Engineer: The target is the flavodoxin-like domain of sulfite reductase [NADPH] subunit beta from Schizosaccharomyces pombe.

Target sequence: LTILFASDGGTAENVAKRLQNRASARGSKCKIMAMDDFPIEELGNEKNVVVLVSTAGQGEFPQNGREFWEAIKGADLNLSELKYGVFGFGDYEYWPRKEDKIYYNRPGKQLDARFVELGAAPLVTLGLGNDQDPDGWETAYNLWEPELW

Starting minibinder: GKEEVEEIEKRLKKIEKRIKKLEGKELSPEDQKILDYVKRRKKRYEELAKKIKGGPYSPLKVYVMNVRLNRREELLDELEEREQ

Here is the predicted structure of the unmutated complex.
């Protein structure tokens, strides 16, 4: 299991460490690193990848995920043997205007769609954390994580 | 091919020159963190470039390296703009 994270404030990294601990407790051997630390050219050799990614700027990937996204966006990769999960962190009210809601969790949404385009199969439906939920991102995360196993 | 790998090496040399020019300036604490990040990634990219040069040609590895170099150049552009 490879766990990738990206966030400007560290939220995705902290949640990734929590997920790593839970996967290890279940007997899974895990690698954990920032998205931009992963050797993207070898992504087609991975069997199981989980990505935890925040939303930055106007729907942009965080600083430590931008190289990954730019590469995978244009890469000729075959991910047909890859199983994946994506959980995004966002704030539905950060951009209050209706036309700006496209920025909400855009990195997670874009990555999920691109994995499917490259042939990967989801382990779980895309998770969308929202700071406006009763427990913030944990509201969605606590429903999403159990479905990975 | 060979021309693409030579271009990667040229870009890395240009990036190193830009880093050294910025090292001679007093940067804000935030800008110094950005420069330090660019410097750490440069060392990893030099290692990867050696593997690309020494191995069979891989269009995927060259493409990914060019994306990595683009990002480094963007960060340097931002630092240089703020230091004008």
């Amino acid at each position: 299991l490879t766990i990738l994270f990206a966030s400007d404030g560290g939220t995705a990294e902290n949640v990734a460490k929590r997920l790593q601990n839970r996967a290890s407790a279940r007997g899974s051997k895990c690698k954990i690193m920032a998205m931009d630390d992963f050797p993207i050219e070898e992504l087609g050799n991975e069997k199981n990848v989980v990505v935890l990614v925040s939303t930055a700027g106007q729907g942009e990937f965080p600083q430590n995920g931008r190289e990954f996204w730019e590469a995978i966006k244009g890469a000729d990769l075959n991910l047909s043997e890859l199983k994946y999960g994506v959980f995004g962190f966002g704030d539905y009210e950060y951009w209050p205007r209706k036309e700006d809601k496209i920025y909400y969790n855009r990195p997670g949404k874009q990555l999920d769609a691109r994995f499917v385009e490259l042939g990967a199969a989801p382990l779980v439906t895309l998770g969308l954390g929202n700071d406006q939920d009763p427990d913030g991102w944990e509201t969605a995360y606590n429903l999403w994580e159990p479905e990975l196993w | 091919g060979k021309e693409e790998v030579e271009e990667i090496e040229k870009r890395l040399k240009k990036i190193e020159k830009r880093i050294k020019k910025l090292e001679g300036k007093e940067l804000s604490p935030e800008d110094q963190k950005i420069l330090d990040y660019v410097k750490r990634r440069k060392k990893r990219y030099e290692e990867l470039a050696k593997k690309i040069k020494g191995g069979p040609y891989s269009p995927l590895k060259v493409y990914v390296m060019n994306v990595r170099l683009n990002r480094r150049e963007e960060l340097l552009d931002e630092l240089e703009e703020r230091e004008q």

Analyst: All structures and binding outcomes here are a model's predictions, not assay measurements.

Engineer: The first candidate is Lys33→Glu + Tyr37→Phe, in the binder's second helix. How does it fare?

Analyst: The starting design has no reliable placement on the target, so neither old residue has contacts to describe. The candidate ranks about level with it, and its placement is just as uncertain. The start remains the template, the best design so far, on which the next edit is made.

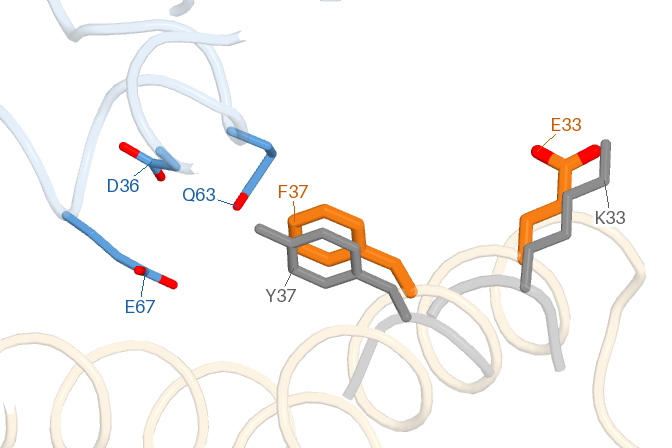
Tyr37→Phe + Lys33→Glu, with old side chains in gray, new ones in orange, and target Asp36, Gln63 and Glu67 in blue. In every panel, a dashed line is a polar contact in that particular model; the text goes by what most predictions agree on, which may be fewer bonds.

Engineer: What about Tyr63→Phe, in the third helix?

Analyst: The tyrosine's partners are likewise unknown. The edit is predicted to be tolerated, with no real gain, and is not kept. The phenylalanine does settle against target Ala71, Gly74 and Ala75, small residues that leave room for a ring.

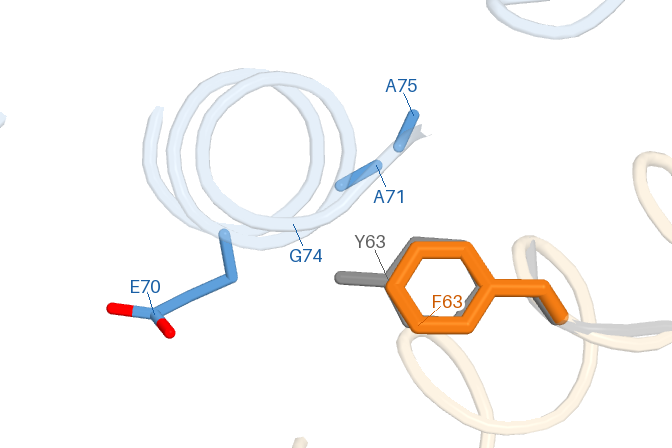
Tyr63→Phe beside target Glu70, Ala71, Gly74 and Ala75.

Engineer: And Glu47→Arg, in the second helix?

Analyst: Glu47 has no assignable contacts either. This candidate ranks slightly higher and becomes the template. The binder now has a defined placement, though Arg47 makes no lasting contact with the target. The site is rich in acidic residues, so trading a negative charge for a positive one may help from a distance.

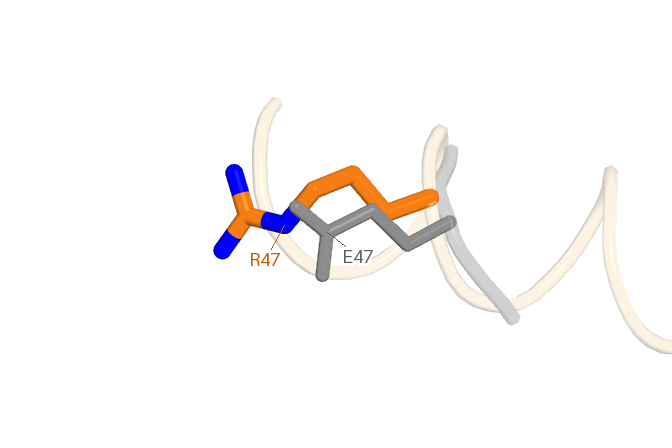
Glu47→Arg, with no target residue near enough to draw.

Engineer: What does Tyr63→Phe do on this template?

Analyst: Here Tyr63 lies against target Ala71, Gly74 and Ala75 and hydrogen-bonds to the Ala71 backbone. The candidate scores below the template, so tyrosine stays. The binder's placement becomes uncertain again. Phenylalanine lacks the hydroxyl, which probably matters now that there is a backbone bond to lose.

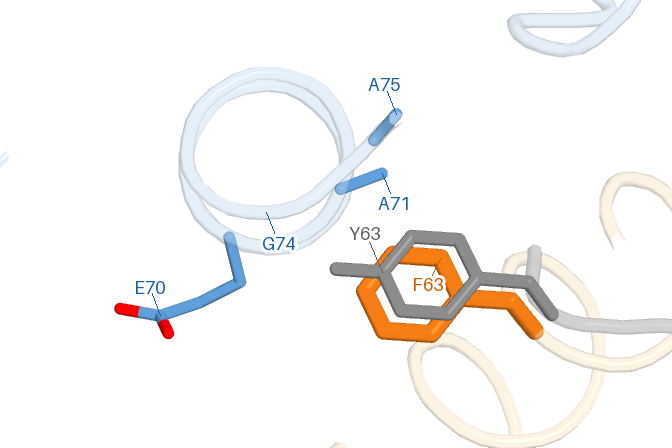
Tyr63→Phe, shown with target Glu70, Ala71, Gly74 and Ala75.

Engineer: Next is Tyr37→Phe + Lys61→Ser.

Analyst: Tyr37 only grazes target Asp36 and Gln63, while Lys61, in the third helix, rests against target Glu41. The pair is predicted to impair binding and is dropped. No dependable arrangement of the complex remains. A hydroxyl and a positive charge disappear together, so neither loss can be singled out.

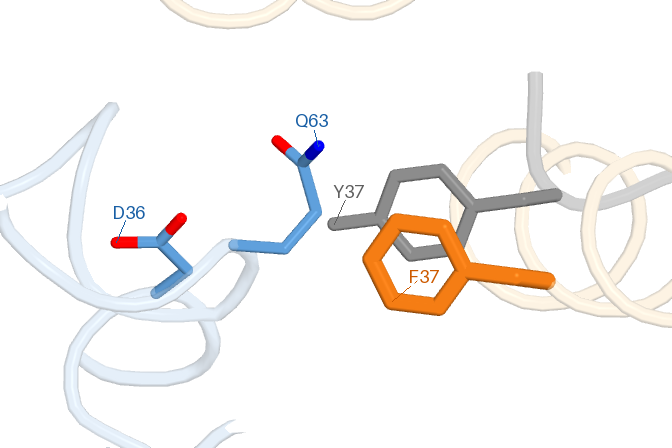
Tyr37→Phe near target Asp36 and Gln63.

Engineer: How about Arg40→Glu + Tyr63→His?

Analyst: Arg40, in the second helix, has no regular target partner, and Tyr63 still bonds to the backbone of target Ala71. This candidate ranks far higher, and both edits enter the template. His63 keeps that hydrogen bond and touches target Ala71 and Ala75, while Glu40 finds no partner.

Elsewhere, binder Val67 meets target Glu67, and binder Arg68 gives up a salt bridge to target Glu41 while gaining a bond to the Asp36 backbone. Binder Arg44 and Tyr45 lose hydrogen bonds to the target's Asp37 backbone and Glu67, respectively. A smaller ring that still donates a hydrogen bond may let the helix seat better, but the credit belongs to the pair.

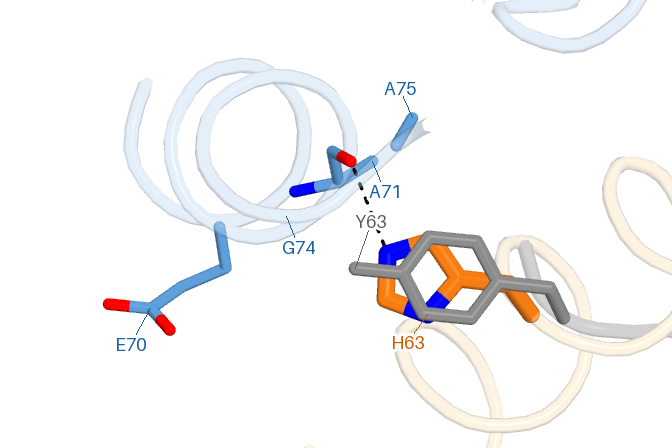
Tyr63→His beside target Glu70, Ala71, Gly74 and Ala75.

Engineer: What happens with Lys61→Ser alone?

Analyst: Lys61 leans on target Glu41. The ranking hardly moves, and the template keeps its lysine. Serine only brushes Glu41. Binder Tyr37 gains hydrogen bonds to target Asp36 and the Gln63 backbone, and binder Arg44 to the target's Asp37 backbone, while binder Arg71 loses its bond to target Gln63. The lysine's contact seems dispensable in this setting.

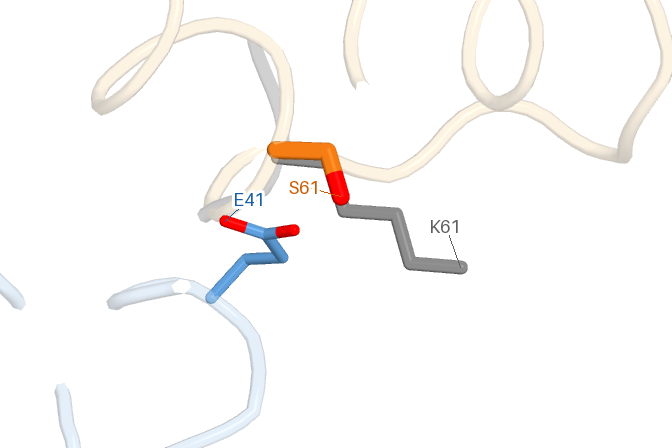
Lys61→Ser next to target Glu41.

Engineer: Then Leu12→His + Glu81→Lys, in the first and third helices?

Analyst: Neither old residue is in sustained contact with the target. Together the edits are predicted to improve binding, and both are carried forward. The new residues also stay off the interface, yet binder Arg41 now presses against target Asp36 and bonds to its backbone. Binder Glu40 moves near the like-charged target Asp37, and binder Arg71 and Arg72 lose their links to target Gln63 and Glu67, respectively. A more positive binder may suit this acidic site, though neither edit is isolated.

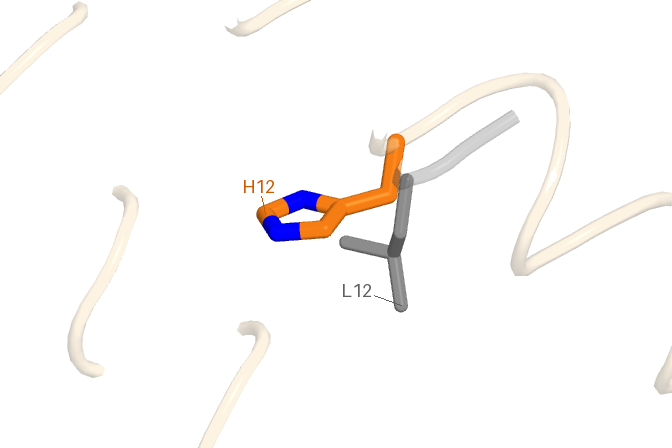
Leu12→His, with no target residue within drawing range.

Engineer: And His12→Lys at that same position?

Analyst: His12 has no target partner. The edit is predicted to be neutral, so histidine stays. Lysine doesn't engage the target either. Binder Arg41 lets go of target Asp36, while binder Tyr37 bonds to Asp36 and, along with binder Arg71, to target Gln63. Apparently the earlier gain doesn't require histidine specifically.

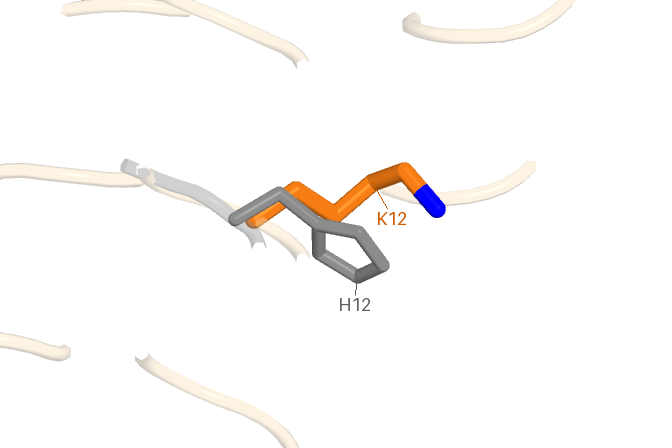
His12→Lys, with no target residue close enough to show.

Engineer: What about Ile8→Leu, also in the first helix?

Analyst: Ile8 lies outside the interface. The candidate scores above the template and replaces it. Leu8 is outside the interface too, and the contacts don't explain the gain. Leucine generally favors helices more than isoleucine does, so a steadier fold is one possibility.

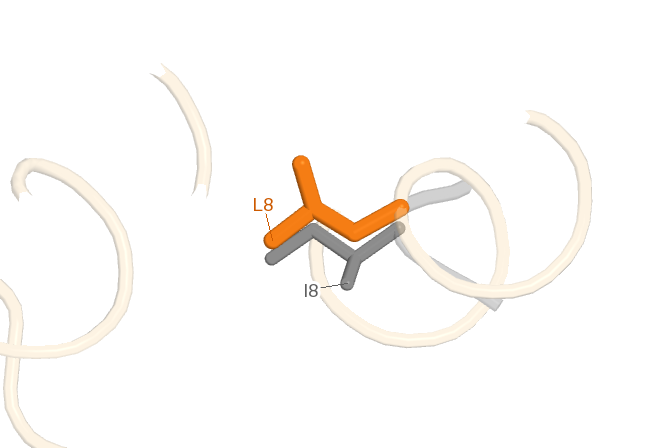
Ile8→Leu, with no target residue near enough to appear.

Engineer: Next comes Leu60→Tyr + Lys61→Asn, in the third helix.

Analyst: Leu60 sits against target Glu41 and Leu77, and Lys61 against Glu41. This candidate ranks far lower and is set aside. Tyr60 touches target Ile40, Glu41, Ala75 and Leu77 and bonds to the Ile40 backbone, while Asn61 scarcely reaches Glu41. Binder Arg44 exchanges its salt bridge with target Asp37 for backbone bonds. The bulky ring may shift the binder despite its added contacts. Since serine is tolerated at position 61, tyrosine is the likelier culprit, but asparagine could contribute.

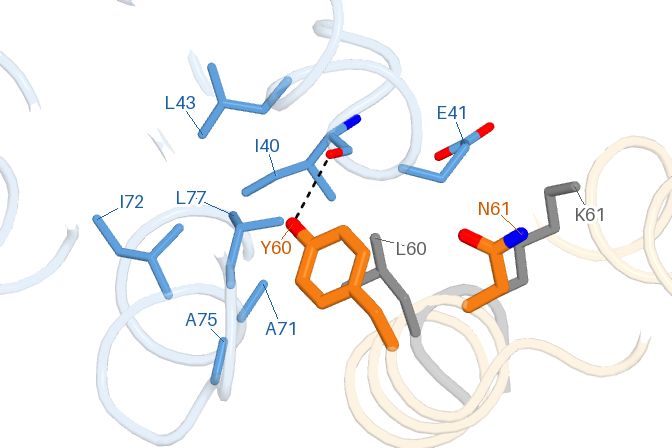
Leu60→Tyr + Lys61→Asn among target residues including Ile40, Glu41, Ala75 and Leu77.

Engineer: How does Arg68→Tyr fare, farther along that helix?

Analyst: Arg68 hydrogen-bonds to the backbones of target Asp36 and Phe38 and forms a salt bridge with target Glu67. The edit is predicted to diminish binding, so arginine stays. Tyrosine merely rests on Glu67. Binder Arg44 takes over the backbone bonds, and binder Arg41 no longer presses on target Asp36. A neutral ring probably cannot replace a group that engages backbone carbonyls and a carboxylate at once.

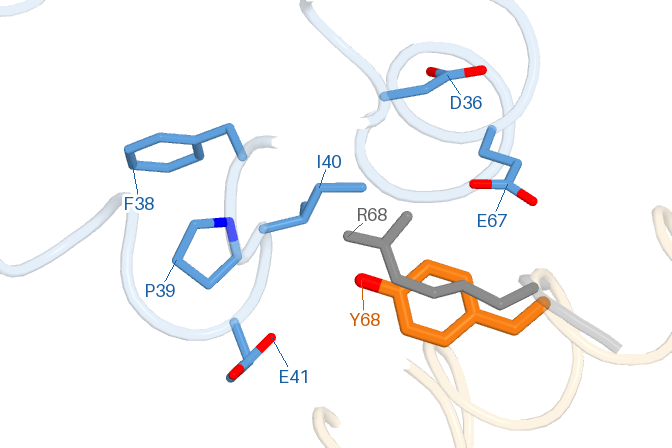
Arg68→Tyr with target residues including Asp36, Phe38, Glu41 and Glu67.

Engineer: And His63→Met + Arg71→Phe?

Analyst: His63 covers target Ala71, Gly74 and Ala75 and bonds to the Ala71 backbone. Binder Arg71, also in the third helix, touches target Glu67 but lies near the positive target Arg66. The pair is predicted to be severely damaging, and the template stands. The binder loses any clear placement. Removing a hydrogen-bond donor or a positive charge could each be responsible.

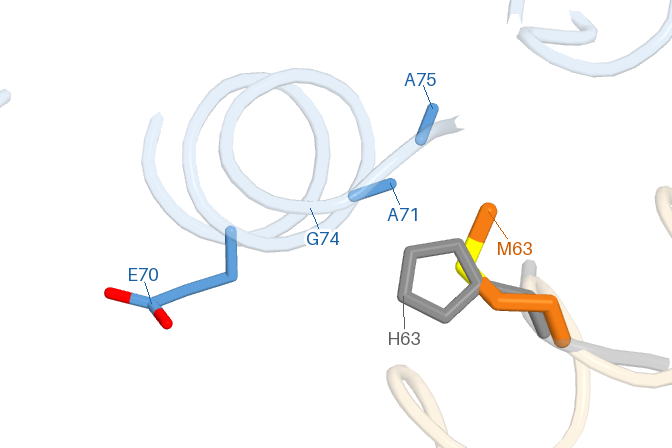
His63→Met beside target Glu70, Ala71, Gly74 and Ala75.

Engineer: Back in the second helix, what about Tyr37→His?

Analyst: Tyr37 lies against target Gln63. The candidate scores far below the template and is discarded. His37 holds no persistent contact, binder Arg41 stops pressing on target Asp36, and binder Arg44 switches its salt bridge from target Asp37 to Glu67. Tyrosine's longer reach may brace this edge of the interface and position the nearby arginines.

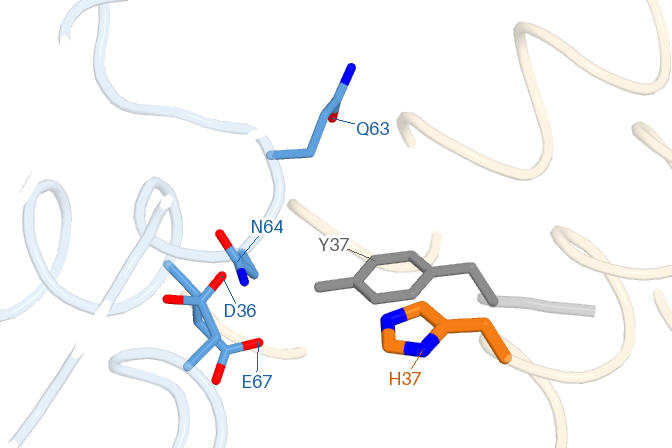
Tyr37→His near target Asp36, Gln63, Asn64 and Glu67.

Engineer: What of Tyr37→Arg + Val67→Met?

Analyst: Tyr37 has that same Gln63 contact, and Val67, in the third helix, nestles against target Glu67, Glu70 and Ala71. These edits are predicted to impair binding greatly, and neither is kept. The complex is too uncertain to assign new contacts. Losing the ring or crowding the valine's space might explain it, but the effects can't be separated.

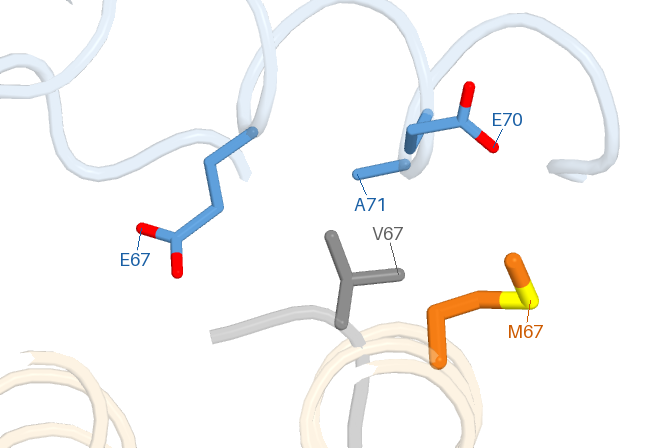
Val67→Met facing target Glu67, Glu70 and Ala71.

Engineer: How about Val64→Trp, in the third helix?

Analyst: Val64 touches target Ile40 and Glu41. Tryptophan is predicted to be tolerated without advantage, so valine stays. Trp64 retains those contacts, reaches target Ala71 and bonds to its backbone. Binder Arg47 gains salt bridges to target Glu41 and Glu42, while binder Arg44 and Lys51 lose theirs to target Asp37 and Glu41, respectively. The gains and losses plausibly cancel.

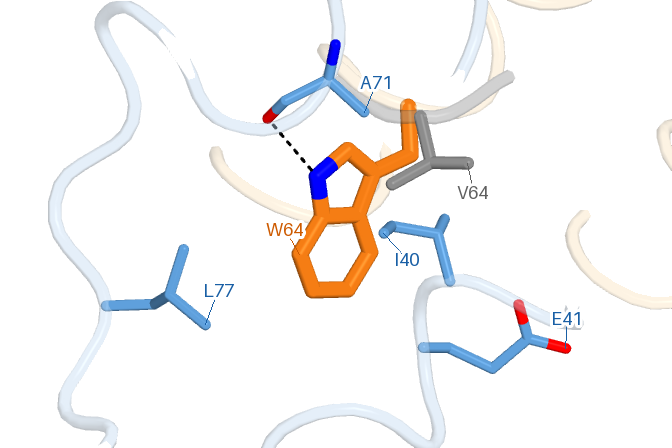
Val64→Trp with target Ile40, Glu41, Ala71 and Leu77.

Engineer: And His63→Phe?

Analyst: His63 has its backbone bond to target Ala71 and lies over Ala71, Gly74 and Ala75. The candidate ranks lower, leaving the template unchanged. Phenylalanine covers the same patch without the hydrogen bond. Binder Arg71 gains a bond to target Gln63, and binder Lys51 eases off target Glu41. As with Tyr63→Phe on a well-placed template, this suggests that the ring needs a donor.

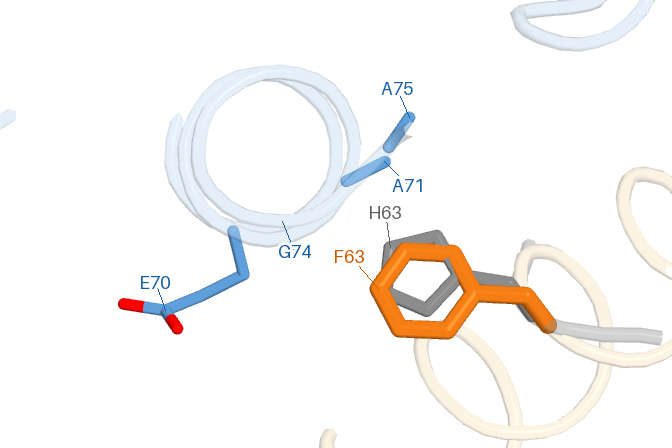
His63→Phe beside target Glu70, Ala71, Gly74 and Ala75.

Engineer: Which design is best overall?

Analyst: The template carrying Ile8→Leu + Leu12→His + Arg40→Glu + Glu47→Arg + Tyr63→His + Glu81→Lys. It ranks far higher than the start, and its interface is confidently predicted.

Final sequence: GKEEVEELEKRHKKIEKRIKKLEGKELSPEDQKILDYVKERKKRYERLAKKIKGGPYSPLKVHVMNVRLNRREELLDELEKREQ

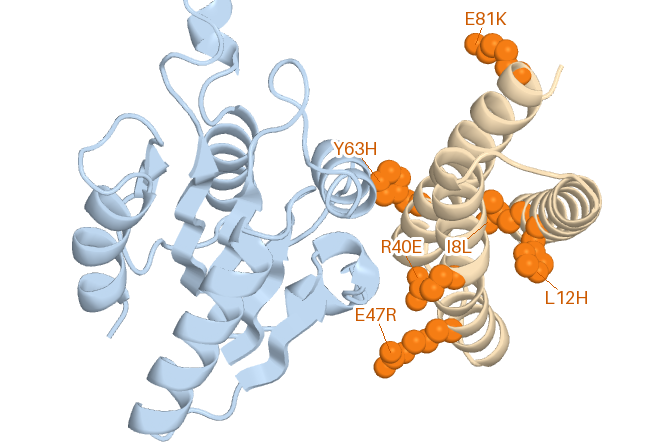
The whole final complex, with the target in pale blue, the binder in pale orange and side chains that differ from the start as orange spheres.

Engineer: So what does this target want from a binder?

Analyst: The predictions favor positive side chains facing its acidic surface. In the binder's second helix, Arg41 pairs with target Asp37 and Glu67, Arg44 with target Asp37, and Lys51 with target Glu41 and Glu42. In the third, Arg68 links target Glu67 with the Asp36 and Phe38 backbones. Charge isn't the whole story, since binder Glu40 and Arg71 both remain near like charges.

They also favor a hydrogen-bonding ring at binder position 63, histidine in the best design, over the target's Ala71, Gly74 and Ala75, and tyrosine at position 37 against target Gln63. Binder Leu48, Leu60, Val64 and Val67 supply nonpolar packing. Position 64 accepts tryptophan, position 61 accepts serine, and edits away from the interface can help.

The predictions argue against removing the donor at 63, replacing Arg68 with tyrosine or shortening Tyr37 to histidine. Larger side chains at 60 and 67, and phenylalanine at 71, also call for caution, although that evidence comes only from paired edits.